Changes to a nanobody directed at a winged helix-turn-helix protein

Target, a bacterial winged helix-turn-helix domain-containing protein: MTKEKIGEAAGLVWEKLITKDEIGLTELPRALKLKSDIAYQALGWLAREDKIHYRTKAGKVYVSLVEKEREVAKAAH

Starting nanobody, numbered sequentially along the chain: QVQLVESGGGLVQAGGSLRLSCAASGATSTQHSATWFRQAPGKEREFVAAVYRLLGLITYLPSVKGRFTISRDNAKNTVYLQMSSLKPEDTAVYYCGGLFFGRGSSFSLRYYWGQGTQVTVSS

Structure prediction before any mutation:
Amino acid sequence: MTKEKIGEAAGLVWEKLITKDEIGLTELPRALKLKSDIAYQALGWLAREDKIHYRTKAGKVYVSLVEKEREVAKAAH
Amino acid sequence: QVQLVESGGGLVQAGGSLRLSCAASGATSTQHSATWFRQAPGKEREFVAAVYRLLGLITYLPSVKGRFTISRDNAKNTVYLQMSSLKPEDTAVYYCGGLFFGRGSSFSLRYYWGQGTQVTVSS
């Protein structure tokens, strides 16, 4: 496990969240074909950069990109 | 400063093939992943394909799986999207994107997009 690998996993999470409004926290590793330890370290990377937020619905936690980050993806055009 | 430049788009008949290229310049950090998106007029941007080299993952939009192949040439710092069996619904501007690590001495994620290349598939 290297920092570069975790950073690439953060990129994978980021790109998945561009295409979906939100992903369940427990679903995330399977949805991305990642081991859970790397998936959650990748989320920590995105959280440290203020790129994600969490929401609880019916006792389940979901993660999504903050609106500012979605606009960064659009501004590339 | 990283710049991504797409090329290889054009007009092609349904059933035809195109190879898109994405050249990265100005990068001093290692690029380990690459992504293609597309956007048709009046539609939202749509994920097409990605390669995550360190993770050993390649992913495709289900509707293009088996028809499109993403690859890269590390010596040229270039990513390709080989498109075959093209359909009119593949008509869009295709953008390459990438996450680059680095900002001075830190691993900050920075996402860069190219300006896009038009692909038009006539029936």

All structures and binding outcomes described here are computed predictions, not measurements.

1. H32F, in CDR1, is predicted to strengthen binding greatly. The binder's His32 rests against target Glu8, whereas Phe32 lies against Glu4, Gly7 and Trp45, and neighboring binder Ser33 gains a hydrogen bond to target Glu15. Glycine leaves an open patch on the target helix, which a flat, nonpolar ring plausibly covers well. This becomes the working design.

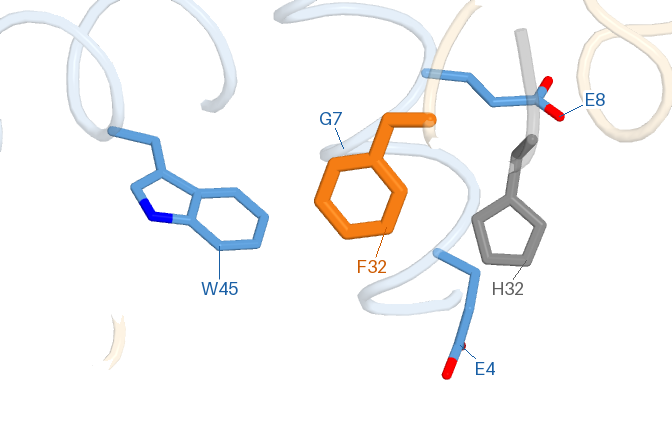
H32F near target Glu4, Gly7, Glu8 and Trp45, with the old side chain in gray, the new one in orange and the target in blue. In every panel, a dashed line is a polar contact in that particular model; the discussion ignores those that don't recur across predictions.

2. With F32Y, Y52F and L54Q, predicted affinity falls sharply. No reliable pose emerges, so the new contacts are unknown. The changes add a hydroxyl to the binder's ring at 32, remove the Tyr52 hydroxyl that can bond to target Glu15, and make polar a leucine lying against target Glu4, Lys5 and Glu8. Their effects cannot be separated.

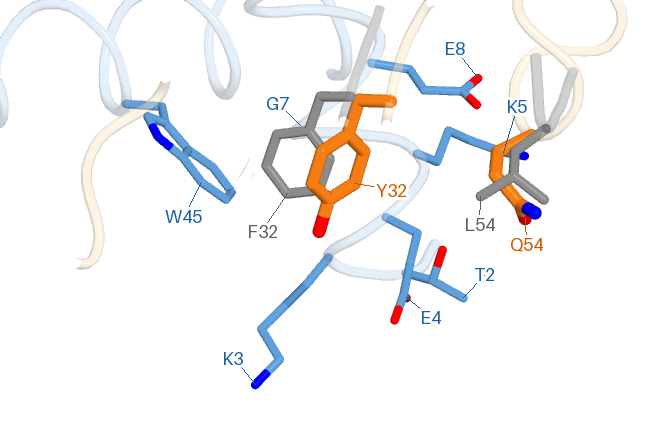
F32Y and L54Q near target Glu4, Lys5, Gly7, Glu8 and Trp45.

3. The design carrying R53T, G104D and S108T scores below the working design. Binder residue 53, in CDR2, keeps its backbone hydrogen bond to target Glu8. In CDR3, residue 104 makes no stable contact and 108 only grazes target Glu49, both before and after. Binder Trp113 leaves target Val72, but little else explains the decline.

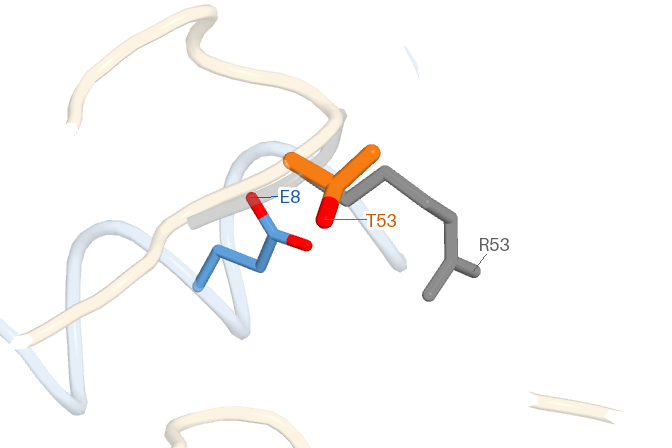
R53T beside target Glu8.

4. Combining R53T, S106R and S108T is predicted to be strongly damaging. The changed residues keep much the same contacts, with Arg106 in CDR3 finding no lasting partner. The losses lie in the binder's CDR1, where Phe32 leaves target Trp45 and Ser33 leaves target Gly11 and Glu15.

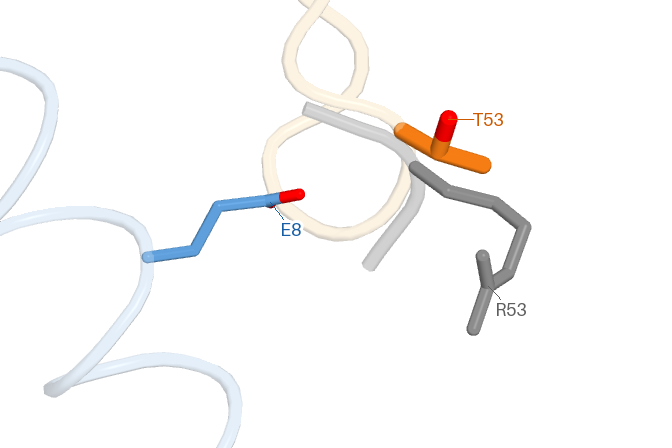
R53T with target Glu8.

5. Predicted affinity decreases steeply with Y52Q, L55K and F101L, and the complex cannot be placed with confidence. In the working design, Tyr52 meets target Leu12 and Glu15, Leu55 meets target Lys5, Glu8, Ala9 and Leu34, and Phe101 meets target Trp45. Losing two rings and putting a charge at a partly nonpolar site could each contribute.

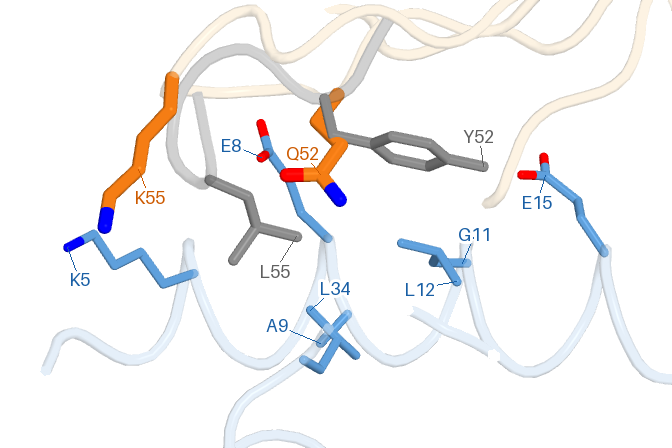
L55K and Y52Q laid onto the earlier pose, near target Lys5, Glu8, Ala9, Leu12, Glu15 and Leu34.

6. S108T alone is predicted to weaken binding markedly. Threonine, like serine, only brushes target Glu49, yet the CDR1 contacts lost in design 4 disappear again. The added methyl may disturb how CDR3 sits. This change could account for design 4, although design 3 carries it with a smaller penalty.

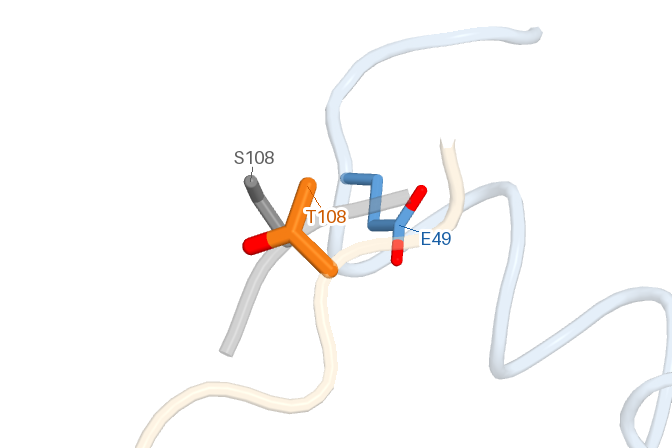
S108T beside target Glu49.

7. R53F, L55R and Y111W together score far below the working design and yield no dependable pose. Binder Leu55 again gives way to a charged residue, and tryptophan replaces the CDR3 tyrosine that lies against target Trp14 and hydrogen-bonds to Glu15. No single change can be blamed.

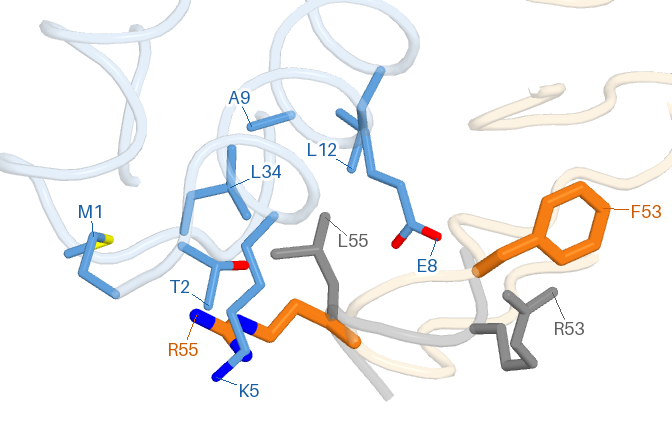
L55R and R53F laid onto the earlier pose, near target Lys5, Glu8, Ala9, Leu12 and Leu34.

8. Predicted affinity rises with R53T, G102N and S106R. Thr53 retains the backbone bond to target Glu8, and residue 102 still has no steady contact. Arg106, unlike the serine, bonds through its backbone to target Arg48, while binder Phe107 gains target Glu49 and Asp50 and binder Ser108 forms a backbone bond to Glu49. A better-seated CDR3 may explain the gain, though no change is isolated. All three enter the working design.

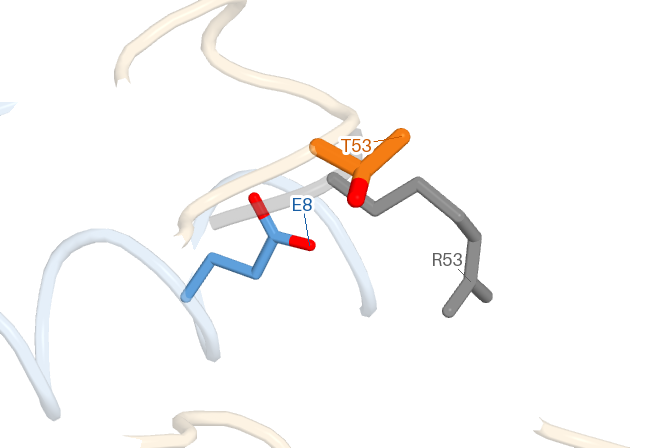
R53T next to target Glu8.

9. Y52E is predicted to be highly damaging, leaving no trustworthy pose. The binder's Tyr52 lies against target Glu8 and Leu12 and hydrogen-bonds to Glu15. Glutamate gives up the ring and would probably be repelled by both acidic neighbors.

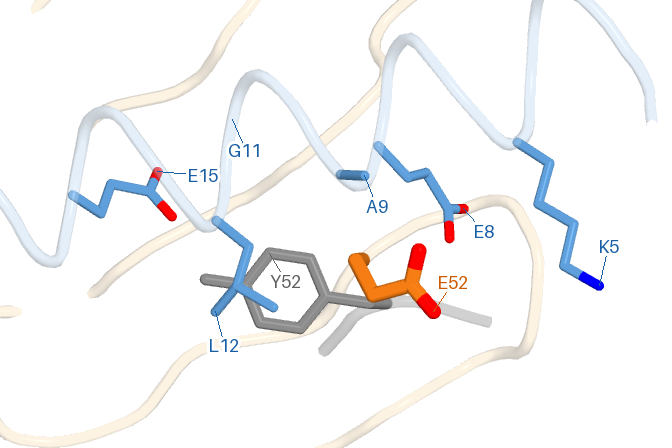
Y52E laid onto the earlier pose, near target Glu8, Gly11, Leu12 and Glu15.

10. F32P scores well below the working design. Proline contacts only target Glu8, abandoning Glu4, Gly7 and Trp45, and binder Ser33 loses its bond to target Glu15. Binder Phe101 and Phe107 pick up the vacated target residues, but apparently cannot substitute for the ring at 32.

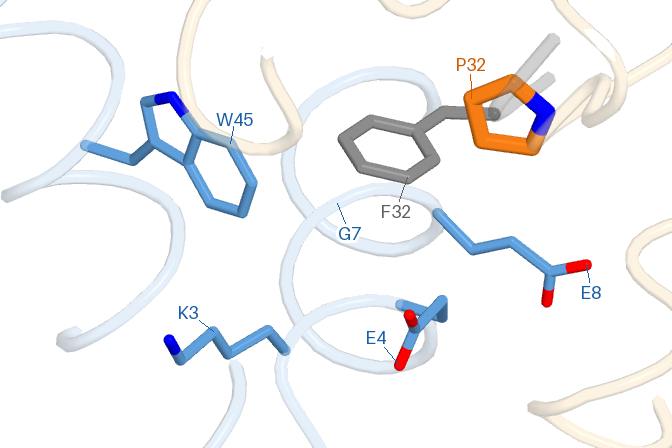
F32P near target Lys3, Glu4, Gly7, Glu8 and Trp45.

11. With L55I, predicted affinity falls substantially. Isoleucine keeps target Glu8, Ala9 and Leu34 but loses Lys5, and binder Arg106 loses its bond to target Arg48. Since the two side chains are similarly hydrophobic, the position of the branch seems to matter.

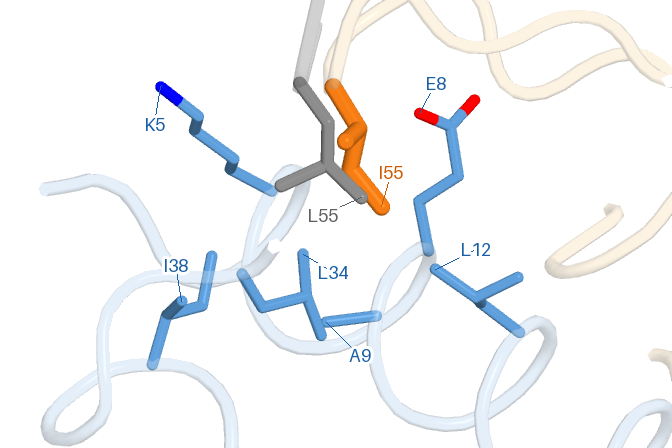
L55I near target Lys5, Glu8, Ala9, Leu12, Leu34 and Ile38.

12. T53L is predicted to weaken binding considerably. The backbone bond to target Glu8 persists, but the binder's Tyr52 loses its bond to target Glu15, its Phe32 leaves Glu4, and its Arg106 no longer bonds to Arg48. The effect appears indirect, perhaps arising from the shape of CDR2.

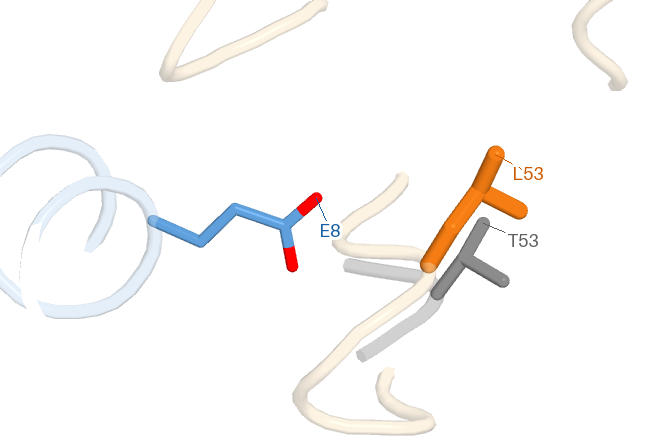
T53L beside target Glu8.

13. L109N, in CDR3, brings a large decrease in predicted affinity. Leucine rests on target Trp45 and Glu49 and makes backbone bonds to Glu49 and Lys51; asparagine keeps Trp45 and Lys51 but loses Glu49 entirely. A polar amide probably suits this site less well, and a new salt bridge from binder Arg103 to target Glu4 does not compensate.

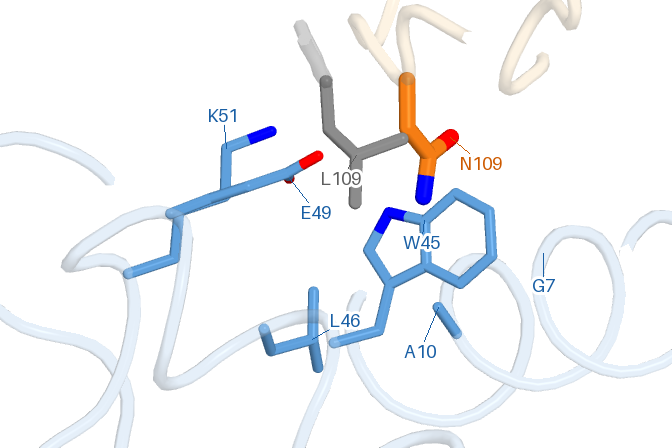
L109N near target Gly7, Ala10, Trp45, Leu46, Glu49 and Lys51.

14. R103S, also in CDR3, is predicted to be advantageous. The binder's Arg103 sits close to target Lys3, another positive charge, whereas serine makes no persistent contact. Relief of repulsion is the likely reason, even though binder Arg106 now approaches the like charge of target Arg48. The working design takes on this change.

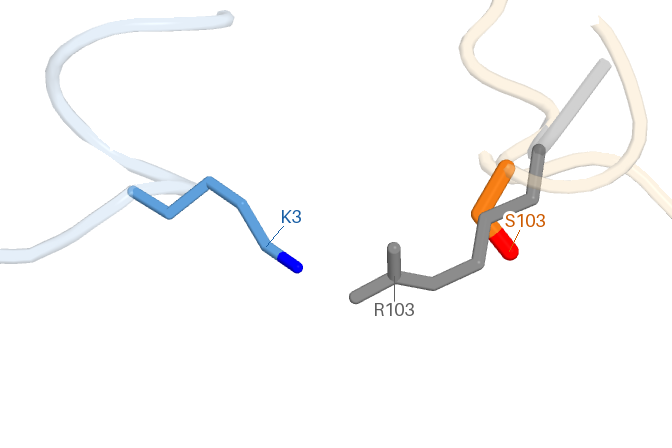
R103S beside target Lys3.

15. Predicted affinity falls a long way with F32W. Tryptophan only skims target Glu8, giving up Glu4, Gly7 and Trp45, and binder Ser33 and Phe37 lose their contacts with target Glu15. The double ring appears too large for the patch that phenylalanine covers.

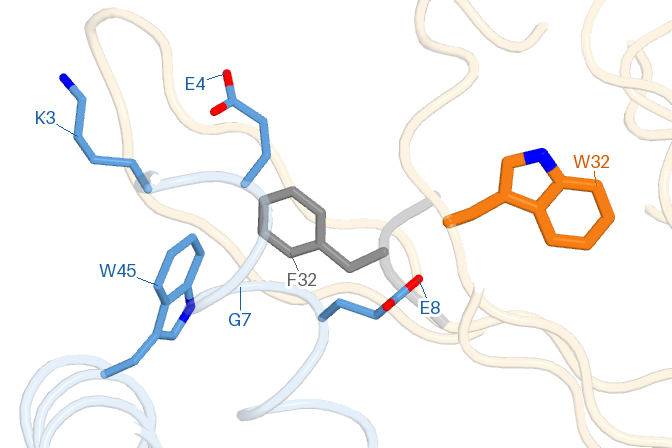
F32W near target Lys3, Glu4, Gly7, Glu8 and Trp45.

16. Y52S scores far below the working design, with no convincing pose. Serine keeps a hydroxyl but is probably too short to cover target Leu12 or reach Glu15 as tyrosine does. Because serine is neutral, repulsion need not be the whole explanation for design 9.

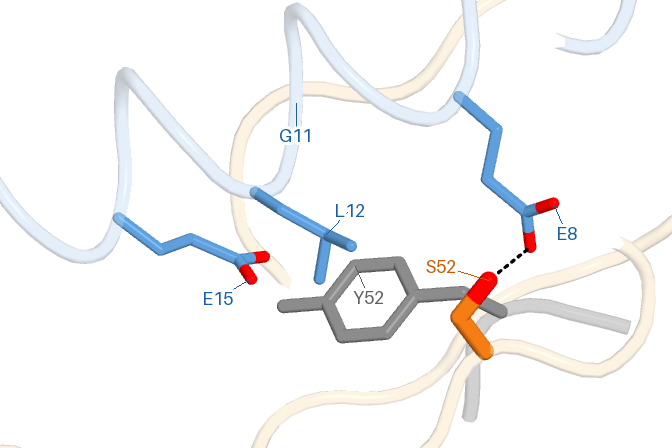
Y52S near target Glu8, Gly11, Leu12 and Glu15.

17. G97K, at the base of CDR3, is predicted to weaken binding severely. Like the glycine, lysine makes only glancing contact with target Glu15, and no salt bridge forms. The binder shifts, and its Phe32 loses target Glu4, Gly7 and Trp45, suggesting that a long side chain has no room here.

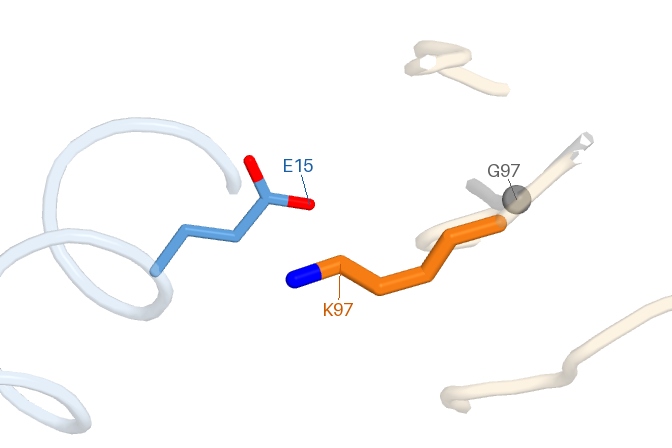
G97K beside target Glu15, with the old binder laid onto the new pose.

The best design overall is design 14, which carries H32F, R53T, G102N, R103S and S106R. It has a confidently modelled interface and scores far above the starting nanobody.

Final sequence: QVQLVESGGGLVQAGGSLRLSCAASGATSTQFSATWFRQAPGKEREFVAAVYTLLGLITYLPSVKGRFTISRDNAKNTVYLQMSSLKPEDTAVYYCGGLFFNSGSRFSLRYYWGQGTQVTVSS

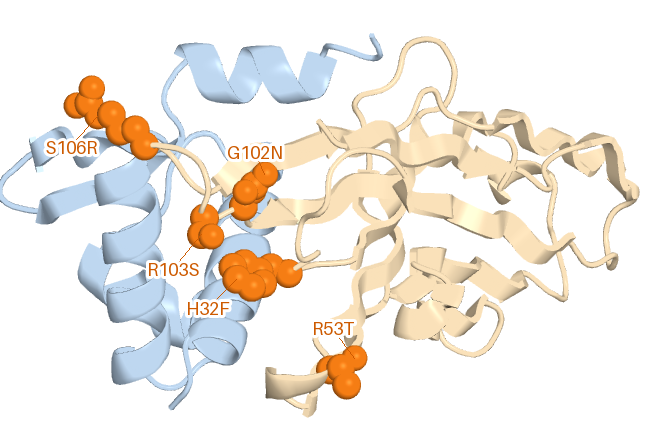
The final complex, with the target in pale blue, the binder in pale orange and the side chains that differ from the start as orange spheres.

The predictions favor a binder that covers the target helix from Glu4 to Glu15 with closely fitted side chains. Binder position 32 does best with phenylalanine over target Gly7 and Trp45, ahead of histidine, proline or tryptophan. Position 52 favors tyrosine, offering a ring to target Leu12 and a hydroxyl to Glu15, which also bonds to binder Ser33, Thr35 and Tyr111. Position 55 prefers leucine against target Ala9 and Leu34, while the backbone of binder residues 53 to 55 holds target Glu8.

In CDR3, the favored arrangement has Leu109 on target Trp45 and Glu49, serine at 108, and backbone bonds to target Arg48, Glu49 and Lys51. The predictions argue against arginine at binder position 103 near target Lys3, an acidic or short residue at 52, leucine at 53, asparagine at 109 and lysine in place of Gly97. Even the conservative changes L55I and S108T carry large predicted costs, so shape appears to matter as much as chemical class.